Scientist: What surface does this nanobody cover on its target, a BppU N-terminal domain-containing protein from a marine sediment metagenome?

The target is: MANSMQMTVNDTAPSAQATLKAGKPKAAVDIQSATIKFHMTDAAEKLKVNAVANNDQVGDGSDGTKGDVSYDWDPADTDTEGKYKAHWEVTYSDGTIQTFPTPGNNTIIFHGELA

The starting nanobody is: QVQLQESGGGLVQAGGSLRLSCAASGSTSSIRNMGWYRQAPGKQREFVAISRARGTKYAGSVKGRFTISRDNAKNTVYLQMNSLEPEDTAVYYCNVLTRDDKYWGQGTQVTVSA

A model of the two together, with the target as the first chain:
């Protein structure tokens, strides 16, 4: 099943993180020099986040960073409790675009603050 | 739009030091990350260092020799390059990520002679 991340509403740590994988068998994708975007929608499928994200791959990724991405939250991104769906969008240097995960989505839950 | 101005490149002998600067102007309130990439002749552009909210990250080949720092009041990122080696010879590009887009400088040449 798709991975789930949970945070307290209004927290901005930890960052969202993933290693992008594709193929059969699944393997890390070489995203050298690619532009990464992070998309997150609420339960009504309304965009909450549509932002540039970090490409954490160093060089060709032979140091173990192949396919690594992250998104550092702005406060407005995490300000409303609820269940959200998220995807990474990779734009390669040749202009081709790929969405991760495919099929499916990541799930992110912001829980209300206690006390 | 964000405009980037790099400076500080030049010729230096091996073992020497240089400090690169990149000043961002324009719509700078949304800047998230500032960093450096480099491209040597005949090679792909490679990551060097980045400064972001979670901290800094370095390519393994420069770790311990290069230090990235940032003056948010001036929207300027710096790369202090120490113990330079001929293999560090490249065009160094400033890279800025905003919430909406990615920006590149025009590049500044660093040449390290033996």
């Amino acid at each position: 099943m798709a991975n789930s991340m949970q945070m307290t509403v209004n927290d901005t740590a930890p960052s969202a993180q993933a290693t992008l994988k594709a193929g059969k068998p699944k393997a890390a994708v070489d995203i050298q020099s690619a532009t990464i975007k992070f998309h997150m929608t609420d339960a009504a499928e309304k965009l909450k986040v549509n932002a540039v994200a970090n490409n954490d791959q160093v060089g060709d990724g032979s140091d173990g960073t192949k396919g690594d991405v992250s998104y550092d939250w702005d406060p407005a991104d995490t300000d409303t409790e609820g269940k959200y769906k998220a995807h990474w969008e990779v734009t390669y240097s040749d202009g081709t675009i790929q969405t991760f995960p495919t099929p499916g989505n990541n799930t992110i839950i912001f829980h209300g603050e206690l006390a | 739009q964000v405009q980037l101005q790099e400076s500080g490149g030049g010729l230096v002998q091996a073992g020497g030091s240089l400090r690169l600067s990149c000043a961002a102007s324009g719509s700078t309130s949304s800047i998230r990350n500032m960093g450096w990439y480099r491209q040597a002749p005949g090679k792909q552009r490679e990551f060097v260092a980045i400064s972001r909210a979670r901290g800094t990250k370095y390519a393994g080949s420069v770790k311990g020799r290069f230090t990235i720092s940032r003056d948010n009041a001036k929207n300027t990122v710096y790369l202090q390059m120490n113990s330079l080696e001929p293999e560090d010879t490249a065009v160094y590009y400033c890279n800025v990520l905003t919430r909406d887009d990615k920006y590149w400088g025009q590049g500044t040449q660093v040449t390290v002679s033996a």

Colleague: A patch of strands and loops mixing aspartates with uncharged side chains. All structures and outcomes here are computed predictions, untested by experiment. Numbering runs sequentially along each chain, not by an antibody scheme. Replacements are in the binder, and their contact partners belong to the target.

Scientist: The first step is lysine 102 to glutamate, in CDR3. Which binds more tightly, the variant or the start?

Colleague: The start, by prediction. Lys102 only grazes the target's Ser33, Ala34 and Thr35, which hardly explains why the glutamate variant cannot be placed reliably.

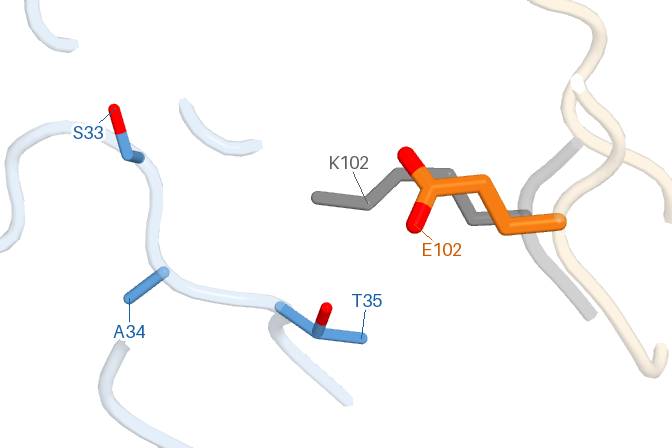
Lysine 102 (gray) to glutamate (orange) is shown beside target Ser33, Ala34 and Thr35 (blue). Dashes in these pictures mark polar contacts in a single prediction; the text goes by what most predictions agree on, which may be fewer bonds.

Scientist: Should aspartate 100 to tyrosine, in CDR3, raise or lower affinity?

Colleague: Neither is expected. Both side chains just brush Val52, so the ring seems to add little.

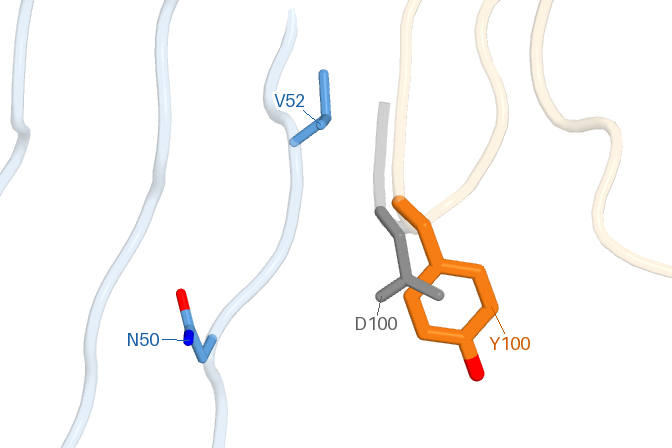
Aspartate 100 to tyrosine appears with target Asn50 and Val52.

Scientist: Would lysine 102 to serine compromise the binder's hold?

Colleague: Unlikely; the predicted hold stays about the same. Serine has no lasting contact, suggesting that lysine's light touches are dispensable.

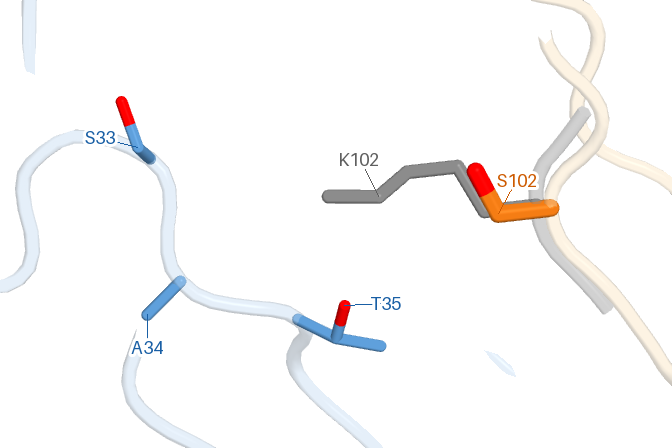
Lysine 102 to serine appears with target Ser33, Ala34 and Thr35.

Scientist: Compare lysine 57 to arginine, in CDR2, with the start. Which binds more tightly?

Colleague: The variant is predicted to, and becomes the current lead. Arginine keeps lysine's hydrogen bond to the Asp56 backbone, and adds packing and a salt bridge with that residue. Its broad guanidinium group probably reaches the carboxylate better.

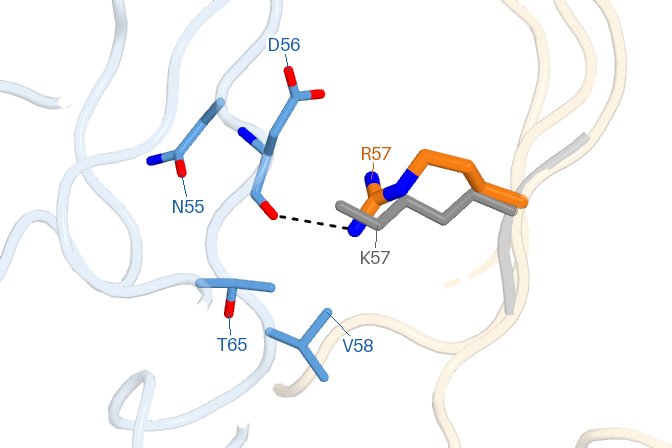
Lysine 57 to arginine appears with target Asp56 and Val58.

Scientist: Is arginine 32 to isoleucine, in CDR1, affinity-enhancing or affinity-reducing?

Colleague: Expected to be strongly reducing. Arg32 lies against Tyr71, hydrogen-bonds to the Asp72 backbone and forms a salt bridge with Asp74. Isoleucine can supply neither polar interaction, and no reliable binding arrangement emerges.

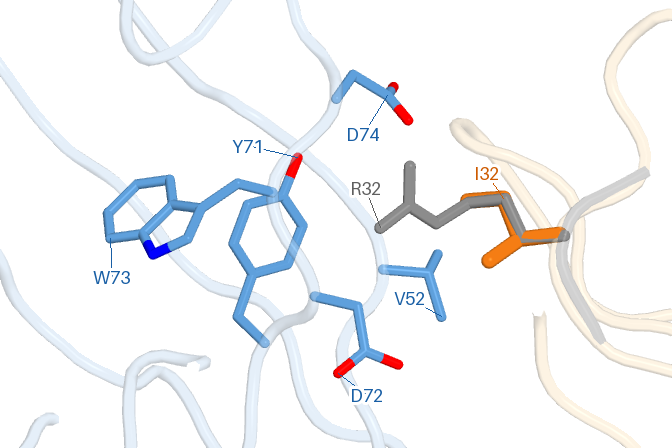
Arginine 32 to isoleucine is overlaid on the earlier pose, near target Tyr71, Asp72 and Asp74.

Scientist: Would arginine 52 to threonine, in CDR2, loosen the hold?

Colleague: Yes, that is the prediction. Arg52 rests on Asn54, hydrogen-bonds to Ser70 and makes salt bridges with Asp56 and Asp72, while the short threonine sustains no contact. The binder's Arg54 picks up Asp56 and Ser70, apparently without fully compensating, and its Gln44 loses a hydrogen bond to target Gln32.

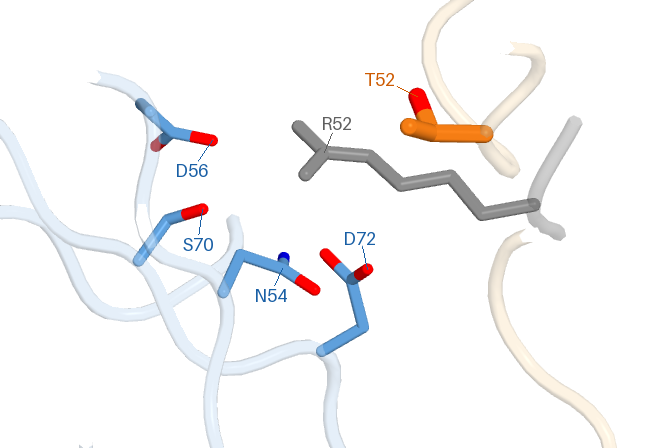
Arginine 52 to threonine appears with target Asn54, Asp56, Ser70 and Asp72.

Scientist: Which binds more tightly, the current lead or aspartate 101 to threonine, in CDR3?

Colleague: The current lead, as modelled. Either residue merely skims Val52, so the contacts don't explain the loss.

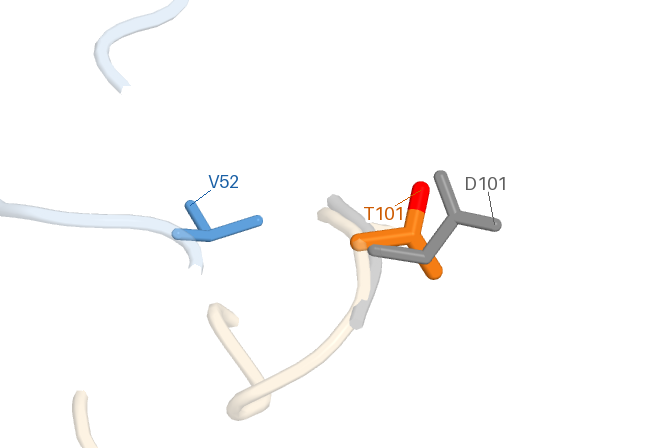
Aspartate 101 to threonine appears with target Val52.

Scientist: Should arginine 32 to valine enhance or reduce affinity?

Colleague: A large reduction is expected. The variant has no dependable placement. As with isoleucine, a branched hydrocarbon probably cannot stand in for arginine's bonds to Asp72 and Asp74.

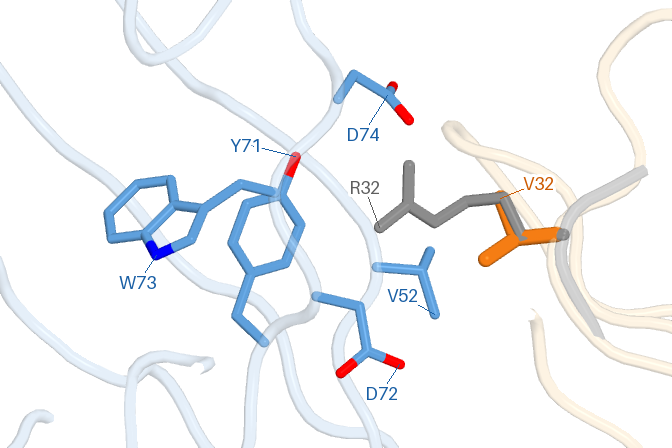
Arginine 32 to valine is overlaid on the earlier pose, near target Tyr71, Asp72 and Asp74.

Scientist: Would aspartate 100 to glycine weaken the hold?

Colleague: Unlikely; the computed hold is similar. Aspartate grazes Asn50 and Val52, glycine only Val52. With tyrosine also tolerated, this side chain seems to matter little.

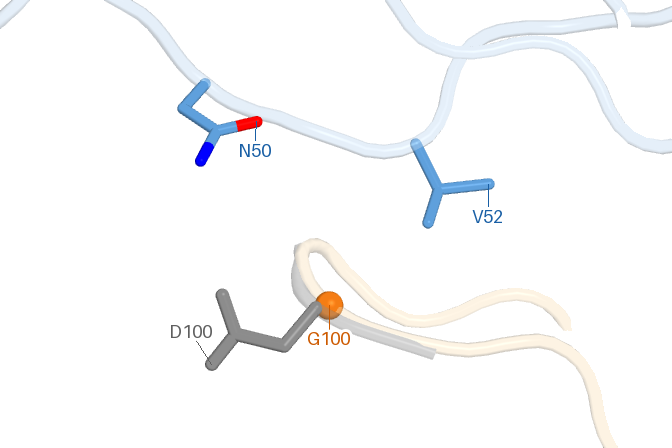
Aspartate 100 to glycine appears with target Asn50 and Val52.

Scientist: Set arginine 99 to asparagine, in CDR3, against the current lead. Which binds better?

Colleague: The current lead, by a wide predicted margin. Arg99 packs against Ala51, pairs backbone to backbone with Val52, hydrogen-bonds to Tyr71 and forms salt bridges with Asp74 and Asp77. Short, neutral asparagine probably cannot span that network, and the variant's position becomes uncertain.

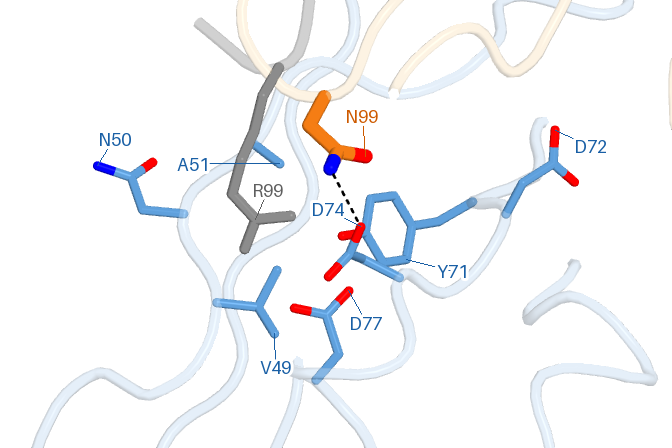
Arginine 99 to asparagine appears with target Ala51, Tyr71, Asp74 and Asp77.

Scientist: Is arginine 52 to leucine likely to raise or lower affinity?

Colleague: It is expected to lower it sharply. No convincing complex emerges. Leucine cannot reproduce arginine's bonds to Asp56, Ser70 and Asp72, and a greasy group may suit this polar patch even less than threonine does.

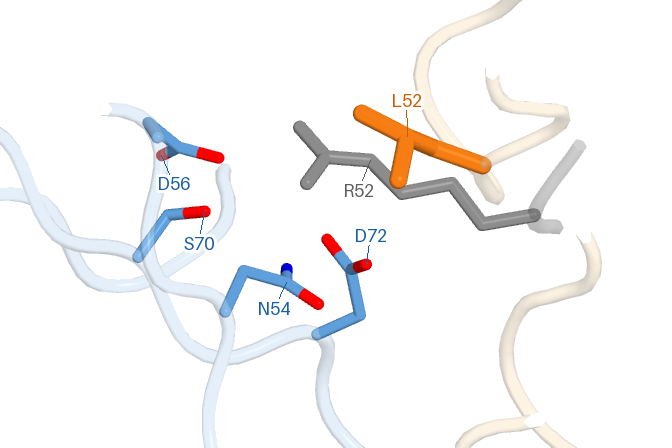
Arginine 52 to leucine appears with target Asp56, Ser70 and Asp72.

Scientist: Would aspartate 101 to leucine compromise the hold?

Colleague: Yes, a weaker hold is predicted. Asp101 scarcely meets Val52, yet the leucine variant cannot be placed with confidence. Since threonine also loses ground, aspartate may support the loop's shape, though the contacts don't show that.

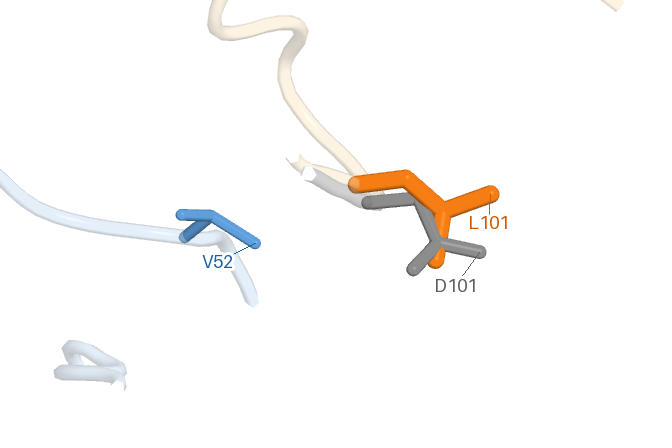
Aspartate 101 to leucine appears with target Val52.

Scientist: Which binds more tightly, arginine 54 to glutamine, in CDR2, or the current lead?

Colleague: Neither; the predictions look equivalent. In the current lead, Arg54 hydrogen-bonds to Ser15 and the Thr12 backbone, and lies against Ala13 and Asp72. Glutamine keeps only the Asp72 packing, so the rest apparently brings little net benefit.

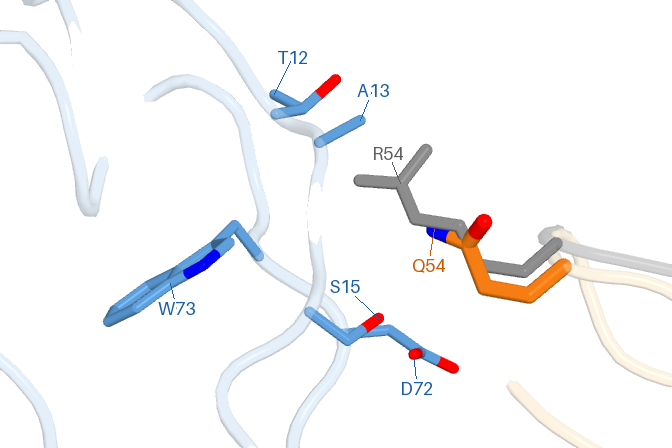
Arginine 54 to glutamine appears with target Thr12, Ala13, Ser15 and Asp72.

Scientist: Is lysine 102 to arginine affinity-enhancing or affinity-reducing?

Colleague: Expected to be greatly reducing. In the current lead Lys102 hydrogen-bonds to Thr35, whereas the arginine variant finds no reliable fit. The charge is unchanged, so the bulkier tip may be the difficulty.

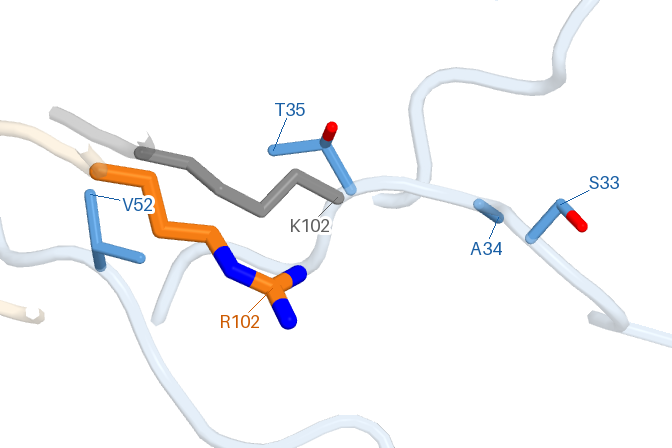
Lysine 102 to arginine appears with target Thr35 and Val52.

Scientist: Would arginine 54 to threonine loosen the hold?

Colleague: Unlikely; the hold is predicted to tighten, making this the current lead, with Arg57 retained. Threonine gives up arginine's hydrogen bonds and only brushes Ser15 and Asp72. A compact residue may suit the loop better than arginine or glutamine, but the contacts don't account for the gain.

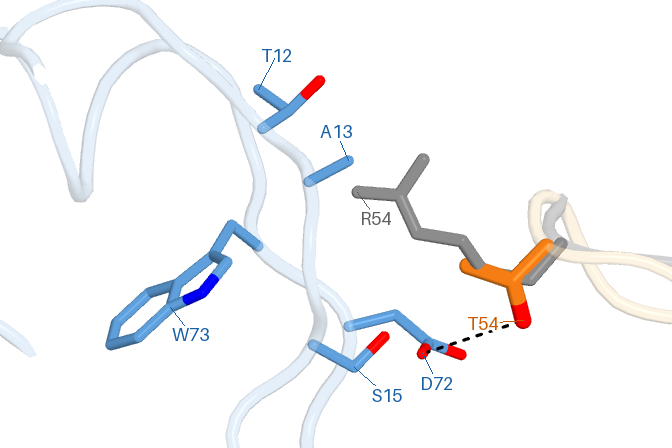
Arginine 54 to threonine appears with target Thr12, Ala13, Ser15 and Asp72.

Scientist: Compare arginine 99 to tyrosine with the current lead. Which holds more tightly?

Colleague: The current lead is predicted to, by far. The variant has no trustworthy placement. Tyrosine is large but, like asparagine, lacks the charge to pair with Asp74 and Asp77, which probably explains both losses.

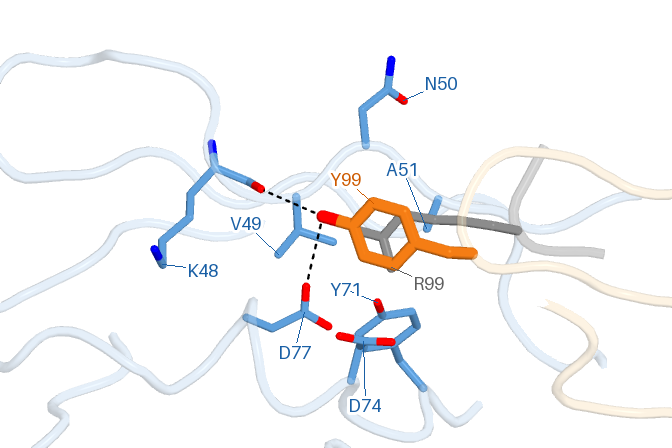
Arginine 99 to tyrosine appears with target Tyr71, Asp74 and Asp77.

Scientist: Should lysine 102 to isoleucine enhance or reduce affinity?

Colleague: It is expected to enhance it, and the replacement is kept. Lysine's hydrogen bond to Thr35 gives way to packing against Thr35 and Val52. Their methyl groups plausibly favor a nonpolar partner, with serine too small to pack and glutamate and arginine poorly matched.

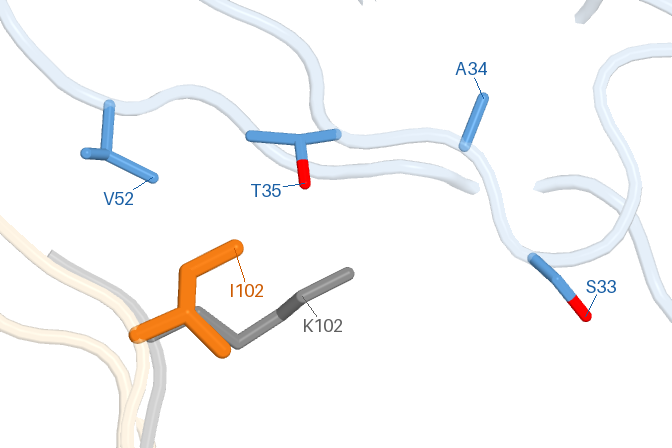
Lysine 102 to isoleucine appears with target Thr35 and Val52.

Scientist: Which design is best overall?

Colleague: The one combining lysine 57 to arginine, arginine 54 to threonine and lysine 102 to isoleucine. It is predicted to bind far better than the start, with moderate confidence in the interface.

Its sequence is: QVQLQESGGGLVQAGGSLRLSCAASGSTSSIRNMGWYRQAPGKQREFVAISRATGTRYAGSVKGRFTISRDNAKNTVYLQMNSLEPEDTAVYYCNVLTRDDIYWGQGTQVTVSA

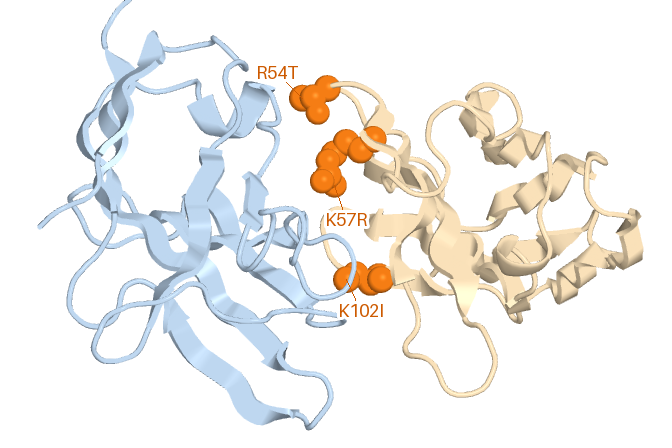
The final complex shows the target in pale blue, the binder in pale orange and the replaced side chains as orange spheres.

Scientist: So what does this target want from a binder?

Colleague: The predictions favor arginines facing its aspartates: binder Arg32 at Asp74, Arg99 at Asp74 and Asp77, and Arg52 and Arg57 at Asp56. They also favor isoleucine at binder position 102 for nonpolar packing and a compact threonine at 54, while 100 tolerates very different sizes. The binder's Asn33 hydrogen-bonds to Asn54, and its Phe47 and Leu97 cover Val58 and Val52 respectively, though no step tests them. The predictions argue against trading the arginines at 32, 52 or 99 for uncharged residues, replacing Asp101 with threonine or leucine, and putting glutamate or arginine at 102.